Q: The target is the ribosomal processing cysteine protease Prp from Erysipelotrichaceae.

Target sequence: MIYVYLNQKDRQIGSVKITGHADSTTETLDLVCAEVSAVSVGILNAIDTLCEGSCLIQMESGFVSIEVQSNSDTLQIILKTLVIQLETIINTNKKYIKMIRREV

Starting minibinder: GPKLTLRVTLVPYDDPDEGPELFVFVDVEDDDGNVYTYVIKFNVNDDGTATPAEVPPFFGKGQAPDAKKLKDLDPRVLNAARAKADAYLAAQ

Computed backbone of the complex, before any changes:
């Protein structure tokens, strides 16, 4: 099971954590893991390129953590784009990935 | 023993296959200043009670010791999560 943990306040994203996208046991879960990994790496590169130094980022096999340190409107657009991409994957893969959205 | 400061939040989730679930987050600050979060998943039973099912993988700030199973949780963390789940269901 892939988990996406989203902490937000007043529609501003404070953190995104993604776990379990390297723990494949079936061909279908392999494809979902690859999709999640691709969008995650792409968004991390976008943050590093467009909003350098804005986030505390940790990335390991099957684990991604993004914690906002210096917020901006540009960063929020990038993070919301990640959430939209993850929701797109979830909508057709609800057995394999869940998004848990917490208001903090 | 060490003192824990706990903040408990609950996120209900409708699983399409398993039915209603409750994700209970327990944010912990210990007396050494370590800050970390546990997530406990509860299943909602047909009789309207909640049963803890698993500790989903989660990564908290500060790299505190992670419990991977219910039996490994500090009883104060699990009891706080149970109390939150029970209160939520009583209010439905």
């Amino acid at each position: 099971m892939i988990y996406v943990y989203l902490n937000q306040k007043d529609r501003q994203i404070g953190s995104v954590k993604i776990t379990g996208h390297a723990d494949s046991t079936t061909e279908t879960l392999d494809l979902v893991c690859a999709e999640v990994s691709a969008v995650s790496v792409g968004i991390l590169n976008a943050i590093d390129t467009l909003c350098e130094g804005s986030c505390l980022i940790q990335m390991e096999s099957g684990f991604v953590s993004i914690e906002v340190q210096s917020n901006s409107d540009t960063l929020q657009i990038i993070l919301k784009t990640l959430v939209i991409q993850l929701e797109t994957i979830i909508n057709t893969n609800k057995k394999y990935i869940k998004m848990i959205r917490r208001e903090v | 023993g060490p003192k824990l400061t706990l903040r408990v939040t609950l996120v209900p989730y409708d699983d399409p296959d398993e039915g209603p679930e409750l994700f209970v987050f327990v944010d912990v600050e210990d007396d050494d200043g370590n800050v970390y979060t546990y997530v406990i998943k509860f299943n909602v039973n047909d009789d309207g009670t909640a049963t803890p099912a698993e500790v989903p993988p989660f990564f908290g700030k500060g790299q505190a010791p992670d419990a991977k199973k219910l039996k490994d949780l500090d009883p104060r963390v699990l009891n706080a999560a149970r109390a939150k789940a029970d209160a939520y269901l009583a209010a439905q």

All structures and binding outcomes here are computed predictions, not measurements.

In the first trial, should the binder with Glu21Asp and Asp27Ser bind worse than the starting design?

A: Yes, it is predicted to bind worse. The binder loses its salt bridges from Glu21 to target Lys98 and from Asp27 to target Arg102. Aspartate at 21 keeps the charge but may be too short. The starting design remains the parent, the best design so far.

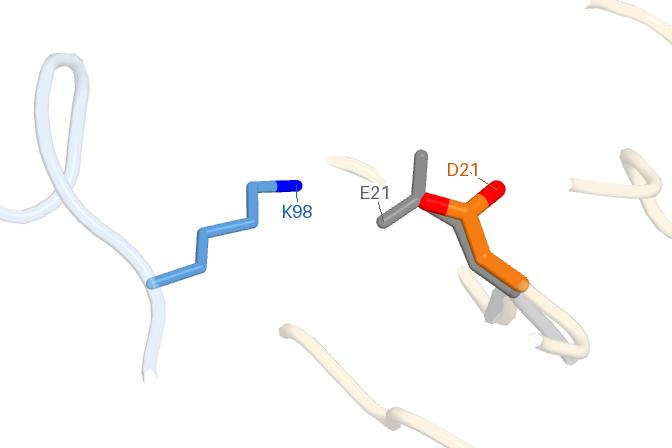
Glu21Asp beside target Lys98, with the old side chain gray, the new one orange and target residues blue. These views use one predicted model apiece and draw its polar contacts as dashes; a bond that most other predictions lack is treated as absent in the text.

Q: Would Asp27Asn alone make the binder better?

A: Probably not; it looks worse. Asparagine is similar in size but neutral, and the bridge to target Arg102 disappears, suggesting that the charge matters.

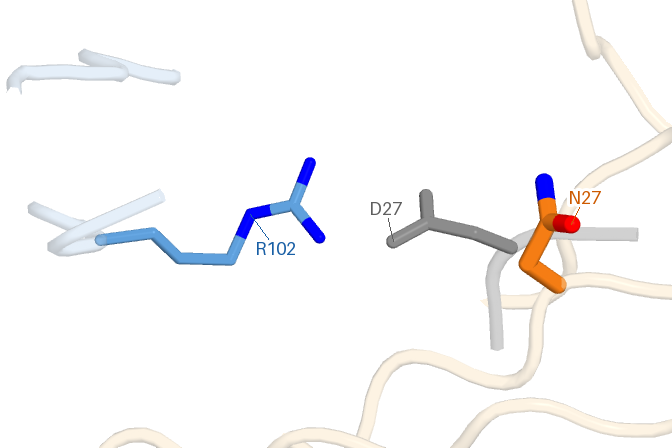
Asp27Asn beside target Arg102.

Q: Do Pro56Val and Pro57Phe enhance binding?

A: Yes, they enhance predicted binding, and both enter the parent. In the binder's fourth strand, Val56 still touches target Tyr3 and takes over Pro57's backbone hydrogen bond to target Tyr5. Phe57 lies against target Tyr5, Lys17, Thr19 and Phe63, while binder Phe58 loses the first two. Broader packing or a more regular strand may help, but neither substitution is isolated.

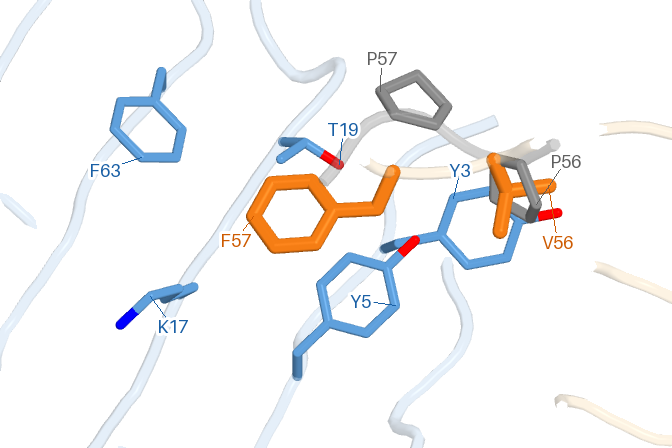
Pro56Val and Pro57Phe with target Tyr3, Tyr5, Lys17, Thr19 and Phe63.

Q: Should Tyr13Asp with Glu21Arg bind worse than this parent?

A: Yes, far worse in the prediction. Tyr13, in the binder's first strand, covers target Lys98 and Ile100; aspartate bridges to Lys98 but abandons Ile100. Arg21 trades the Lys98 bridge for a hydrogen bond to target Tyr3, apparently a poor exchange.

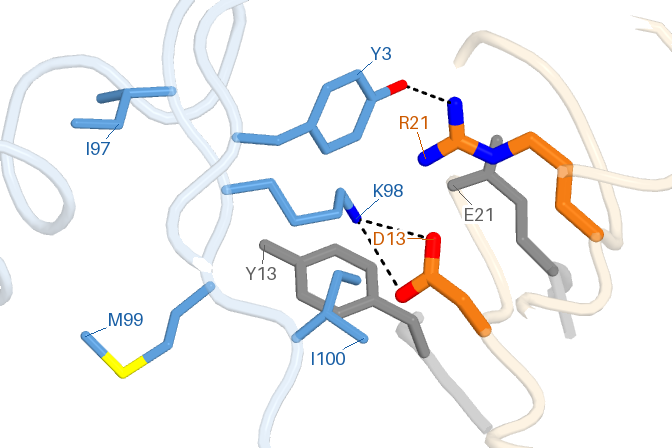
Tyr13Asp and Glu21Arg with target Tyr3, Lys98 and Ile100.

Q: Would Arg7Asp with Asp27Tyr improve the binder?

A: Probably not; it looks far worse. Removing binder Arg7 takes a like charge away from target Arg102, but the Asp27 bridge goes too, and neither new residue makes a lasting contact.

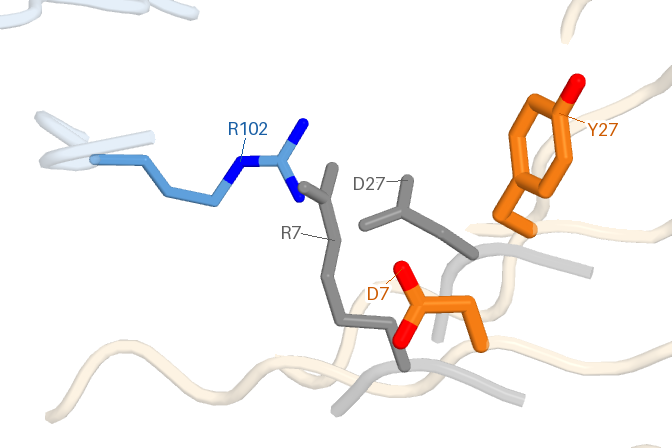
Arg7Asp and Asp27Tyr beside target Arg102.

Q: Does Glu21Gln enhance binding?

A: No, it reduces predicted binding. Glutamine has glutamate's reach but cannot form the salt bridge to target Lys98, so this second-strand position seems to need the charge.

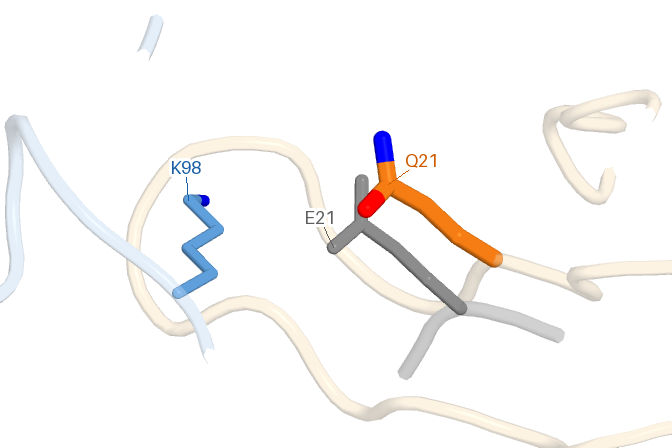
Glu21Gln beside target Lys98.

Q: Should the Phe59Pro variant bind worse than the parent?

A: No, it is expected to bind better, and becomes the parent. In a binder loop, Phe59 touches target Lys17, Gln58 and Phe63, whereas proline holds no steady contact. Binder Phe58 regains target Tyr5 and Lys17 from Phe57. Proline may favor a useful loop shape, though the contacts alone do not explain the gain.

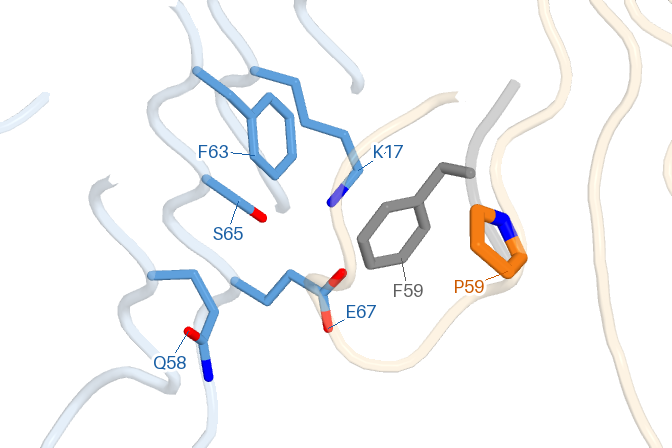
Phe59Pro with target Lys17, Gln58 and Phe63.

Q: Would Asp17Glu with Glu54Tyr make a better binder?

A: Probably not; it looks worse. Loop residue 17 still touches target Lys95, and Tyr54 rests on and hydrogen-bonds to target Tyr3, which Glu54 only grazes. Binder Pro65 loses target Thr19, but the cause of the decline is unclear.

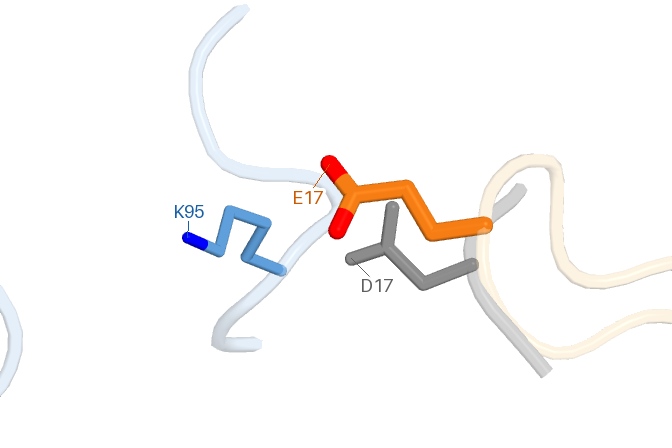
Asp17Glu beside target Lys95.

Q: Does Phe25Trp strengthen binding?

A: No, modelled binding weakens. From the binder's second strand, either ring meets target Tyr5, Ile100 and Arg102. The larger one may fit less comfortably, though its contacts do not show why.

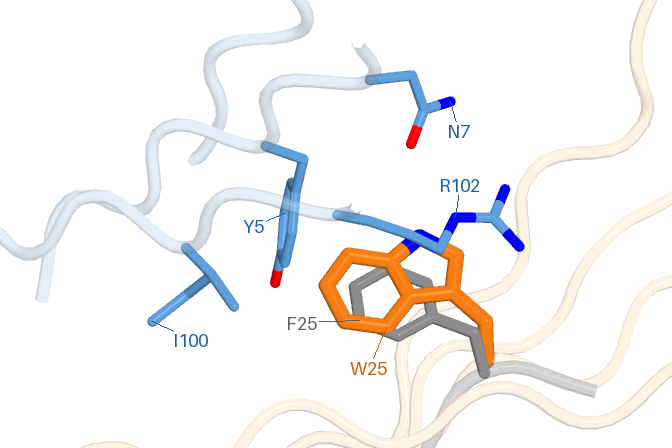
Phe25Trp with target Tyr5, Ile100 and Arg102.

Q: Should Val56Glu with Pro65Ser bind worse than the parent?

A: Yes, the prediction is worse. Where Val56 only brushes target Tyr5, glutamate hydrogen-bonds to both it and Thr19. However, serine gives up the binder loop's contacts from Pro65 to target Thr19 and Phe63, which may outweigh those bonds.

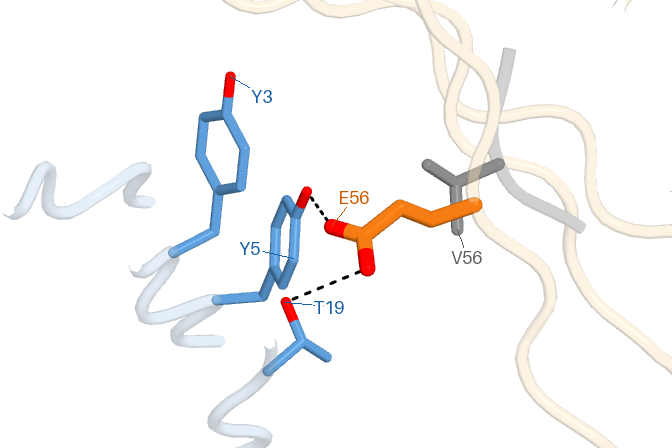
Val56Glu with target Tyr3, Tyr5 and Thr19.

Q: Would Phe23Ile make the binder better?

A: Probably not; it looks worse. Phe23, in the binder's second strand, spans target Tyr3 and Ile100. Isoleucine reaches only Ile100, so being hydrophobic appears insufficient.

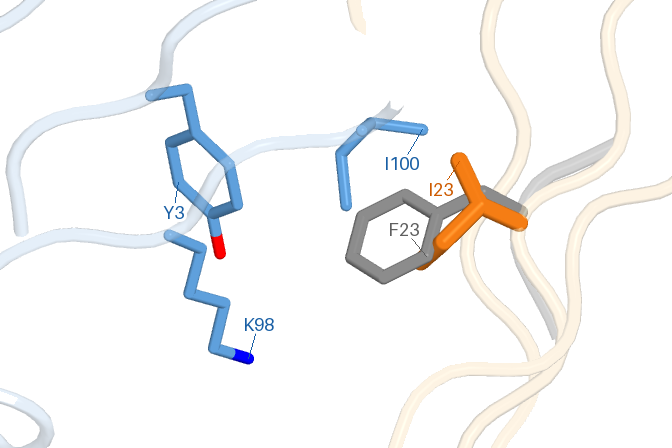
Phe23Ile with target Tyr3, Lys98 and Ile100.

Q: Do Glu21Tyr and Glu54Leu enhance binding?

A: No, predicted binding falls sharply. Tyr21 loses the bridge to target Lys98, while Leu54, like glutamate, hardly reaches target Tyr3. New backbone hydrogen bonds from binder Gly62 and Gln63 to target Gln58 apparently cannot compensate.

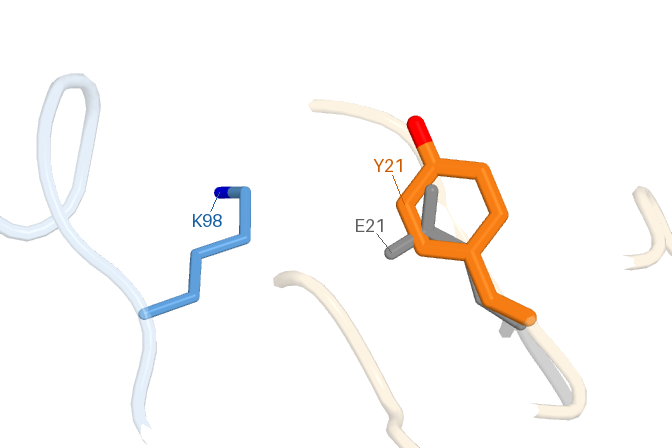
Glu21Tyr beside target Lys98.

Q: Should Phe25Tyr with Phe58Glu bind worse than the parent?

A: Yes, it is predicted to be far worse. Tyr25 loses target Tyr5, and Glu58 keeps none of Phe58's contacts with target Tyr5, Lys17 and Thr19. The binder shifts, and its Ala64 and Pro65 lose their hold. Lost aromatic packing is a plausible cause, but the blame cannot be divided.

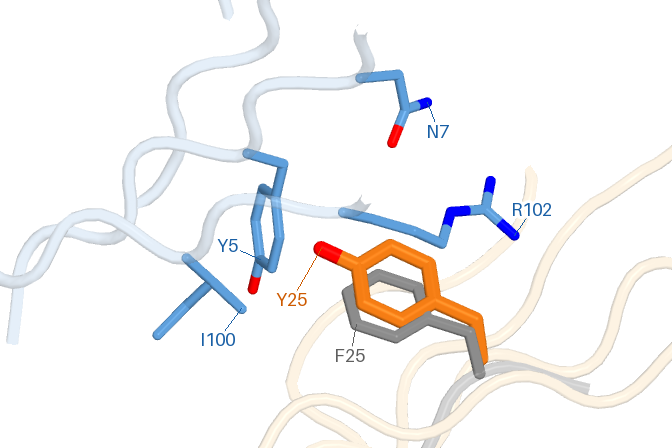
Phe25Tyr with target Tyr5, Ile100 and Arg102.

Q: Would Phe23Met with Ala64Leu improve the binder?

A: Probably not; it looks worse. Met23 retains target Tyr3 and Ile100, and in the loop Leu64 adds target Glu60 to alanine's contact with Phe63. Binder Pro65 loses target Thr19, so either the missing ring or a displaced loop could be responsible.

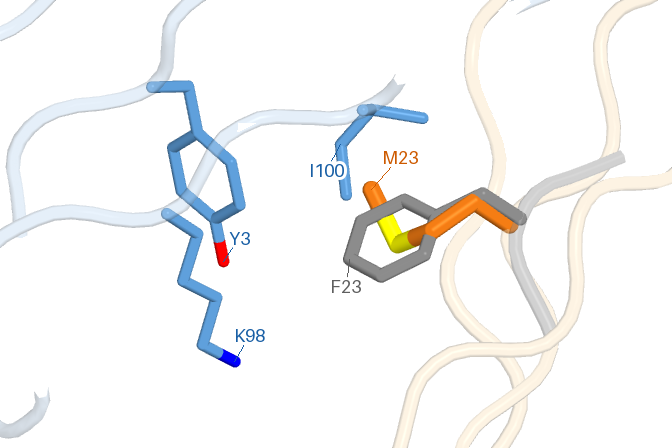
Phe23Met with target Tyr3, Lys98 and Ile100.

Q: Do Lys61Pro and Ala64Phe enhance binding?

A: No, they reduce computed binding. Pro61 settles against target Leu56, which lysine only skims, but residue 64 exchanges target Phe63 for Glu60. Binder Pro65 again loses target Thr19, hinting that bulk at 64 unsettles the loop.

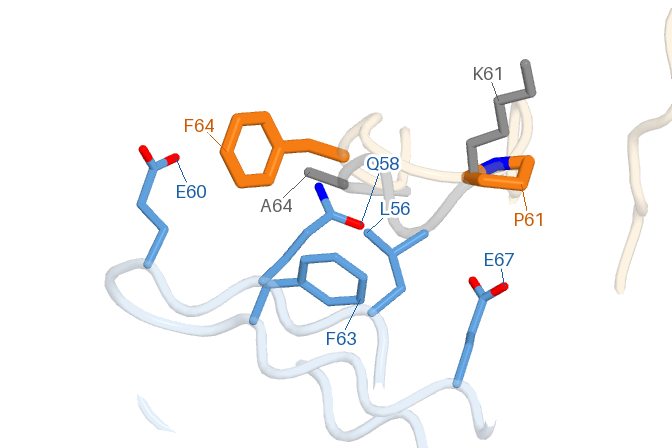
Lys61Pro and Ala64Phe with target Leu56, Glu60 and Phe63.

Q: Should Glu21Lys with Ala64Leu bind worse than the parent?

A: Yes, weaker binding is expected. Lys21 reverses the charge and forfeits the bridge to target Lys98. Leu64 again touches target Glu60 as well as Phe63, while binder Pro65 leaves target Thr19.

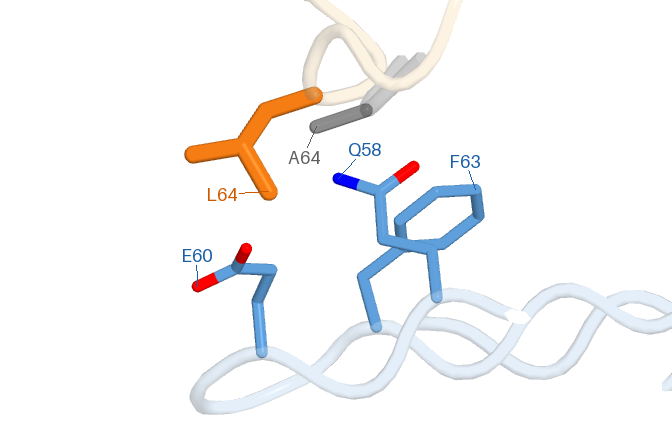
Ala64Leu with target Gln58, Glu60 and Phe63.

Q: Would Phe25His with Gly62Pro make the binder better?

A: Probably not; it looks worse. The smaller, more polar His25 keeps target Arg102 but loses Tyr5 and Ile100. Pro62 makes a backbone hydrogen bond to target Gln58 where glycine has only glancing contacts, seemingly too little to offset the lost packing.

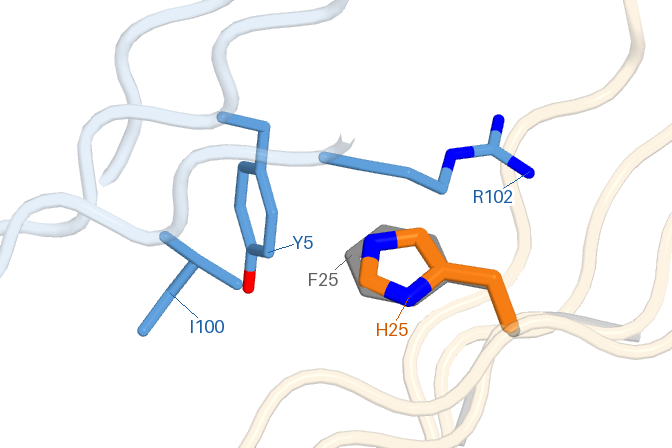
Phe25His with target Tyr5, Ile100 and Arg102.

Q: Which design is best overall?

A: The one carrying Pro56Val, Pro57Phe and Phe59Pro. It is predicted to bind far better than the start, with a confidently modelled interface.

Final sequence: GPKLTLRVTLVPYDDPDEGPELFVFVDVEDDDGNVYTYVIKFNVNDDGTATPAEVVFFPGKGQAPDAKKLKDLDPRVLNAARAKADAYLAAQ

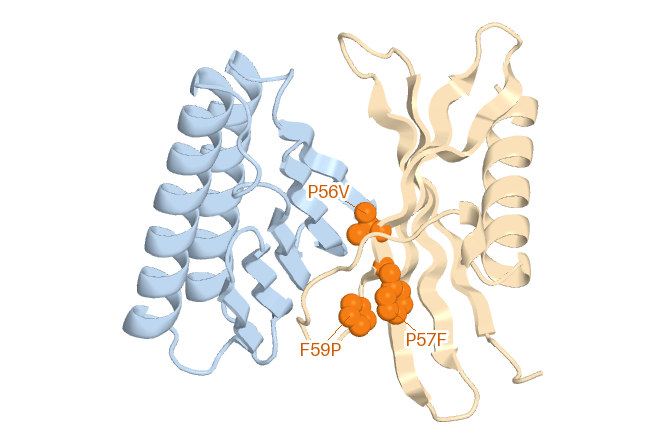
The final complex, with the target pale blue, the binder pale orange and the side chains that differ from the start as orange spheres.

Q: What does this target want from a binder?

A: The predictions favor acidic partners for its basic residues: binder Glu21 for target Lys98, where both length and charge seem to count, and binder Asp27 for target Arg102. They also favor binder Tyr13, Phe23 and Phe25 around target Ile100, with the phenylalanines extending to target Tyr3 and Tyr5, and binder Phe58 against target Tyr5, Lys17 and Thr19.

Further along the binder, they prefer Val56 and Phe57 to a pair of strand prolines, but proline at loop position 59. Compact Ala64 and Pro65 appear to suit target Phe63, although positions 13, 58, 64 and 65 change only alongside other substitutions. The predictions argue against removing either acid, replacing those aromatic rings, enlarging residue 64, or giving up existing packing and salt bridges for new hydrogen bonds.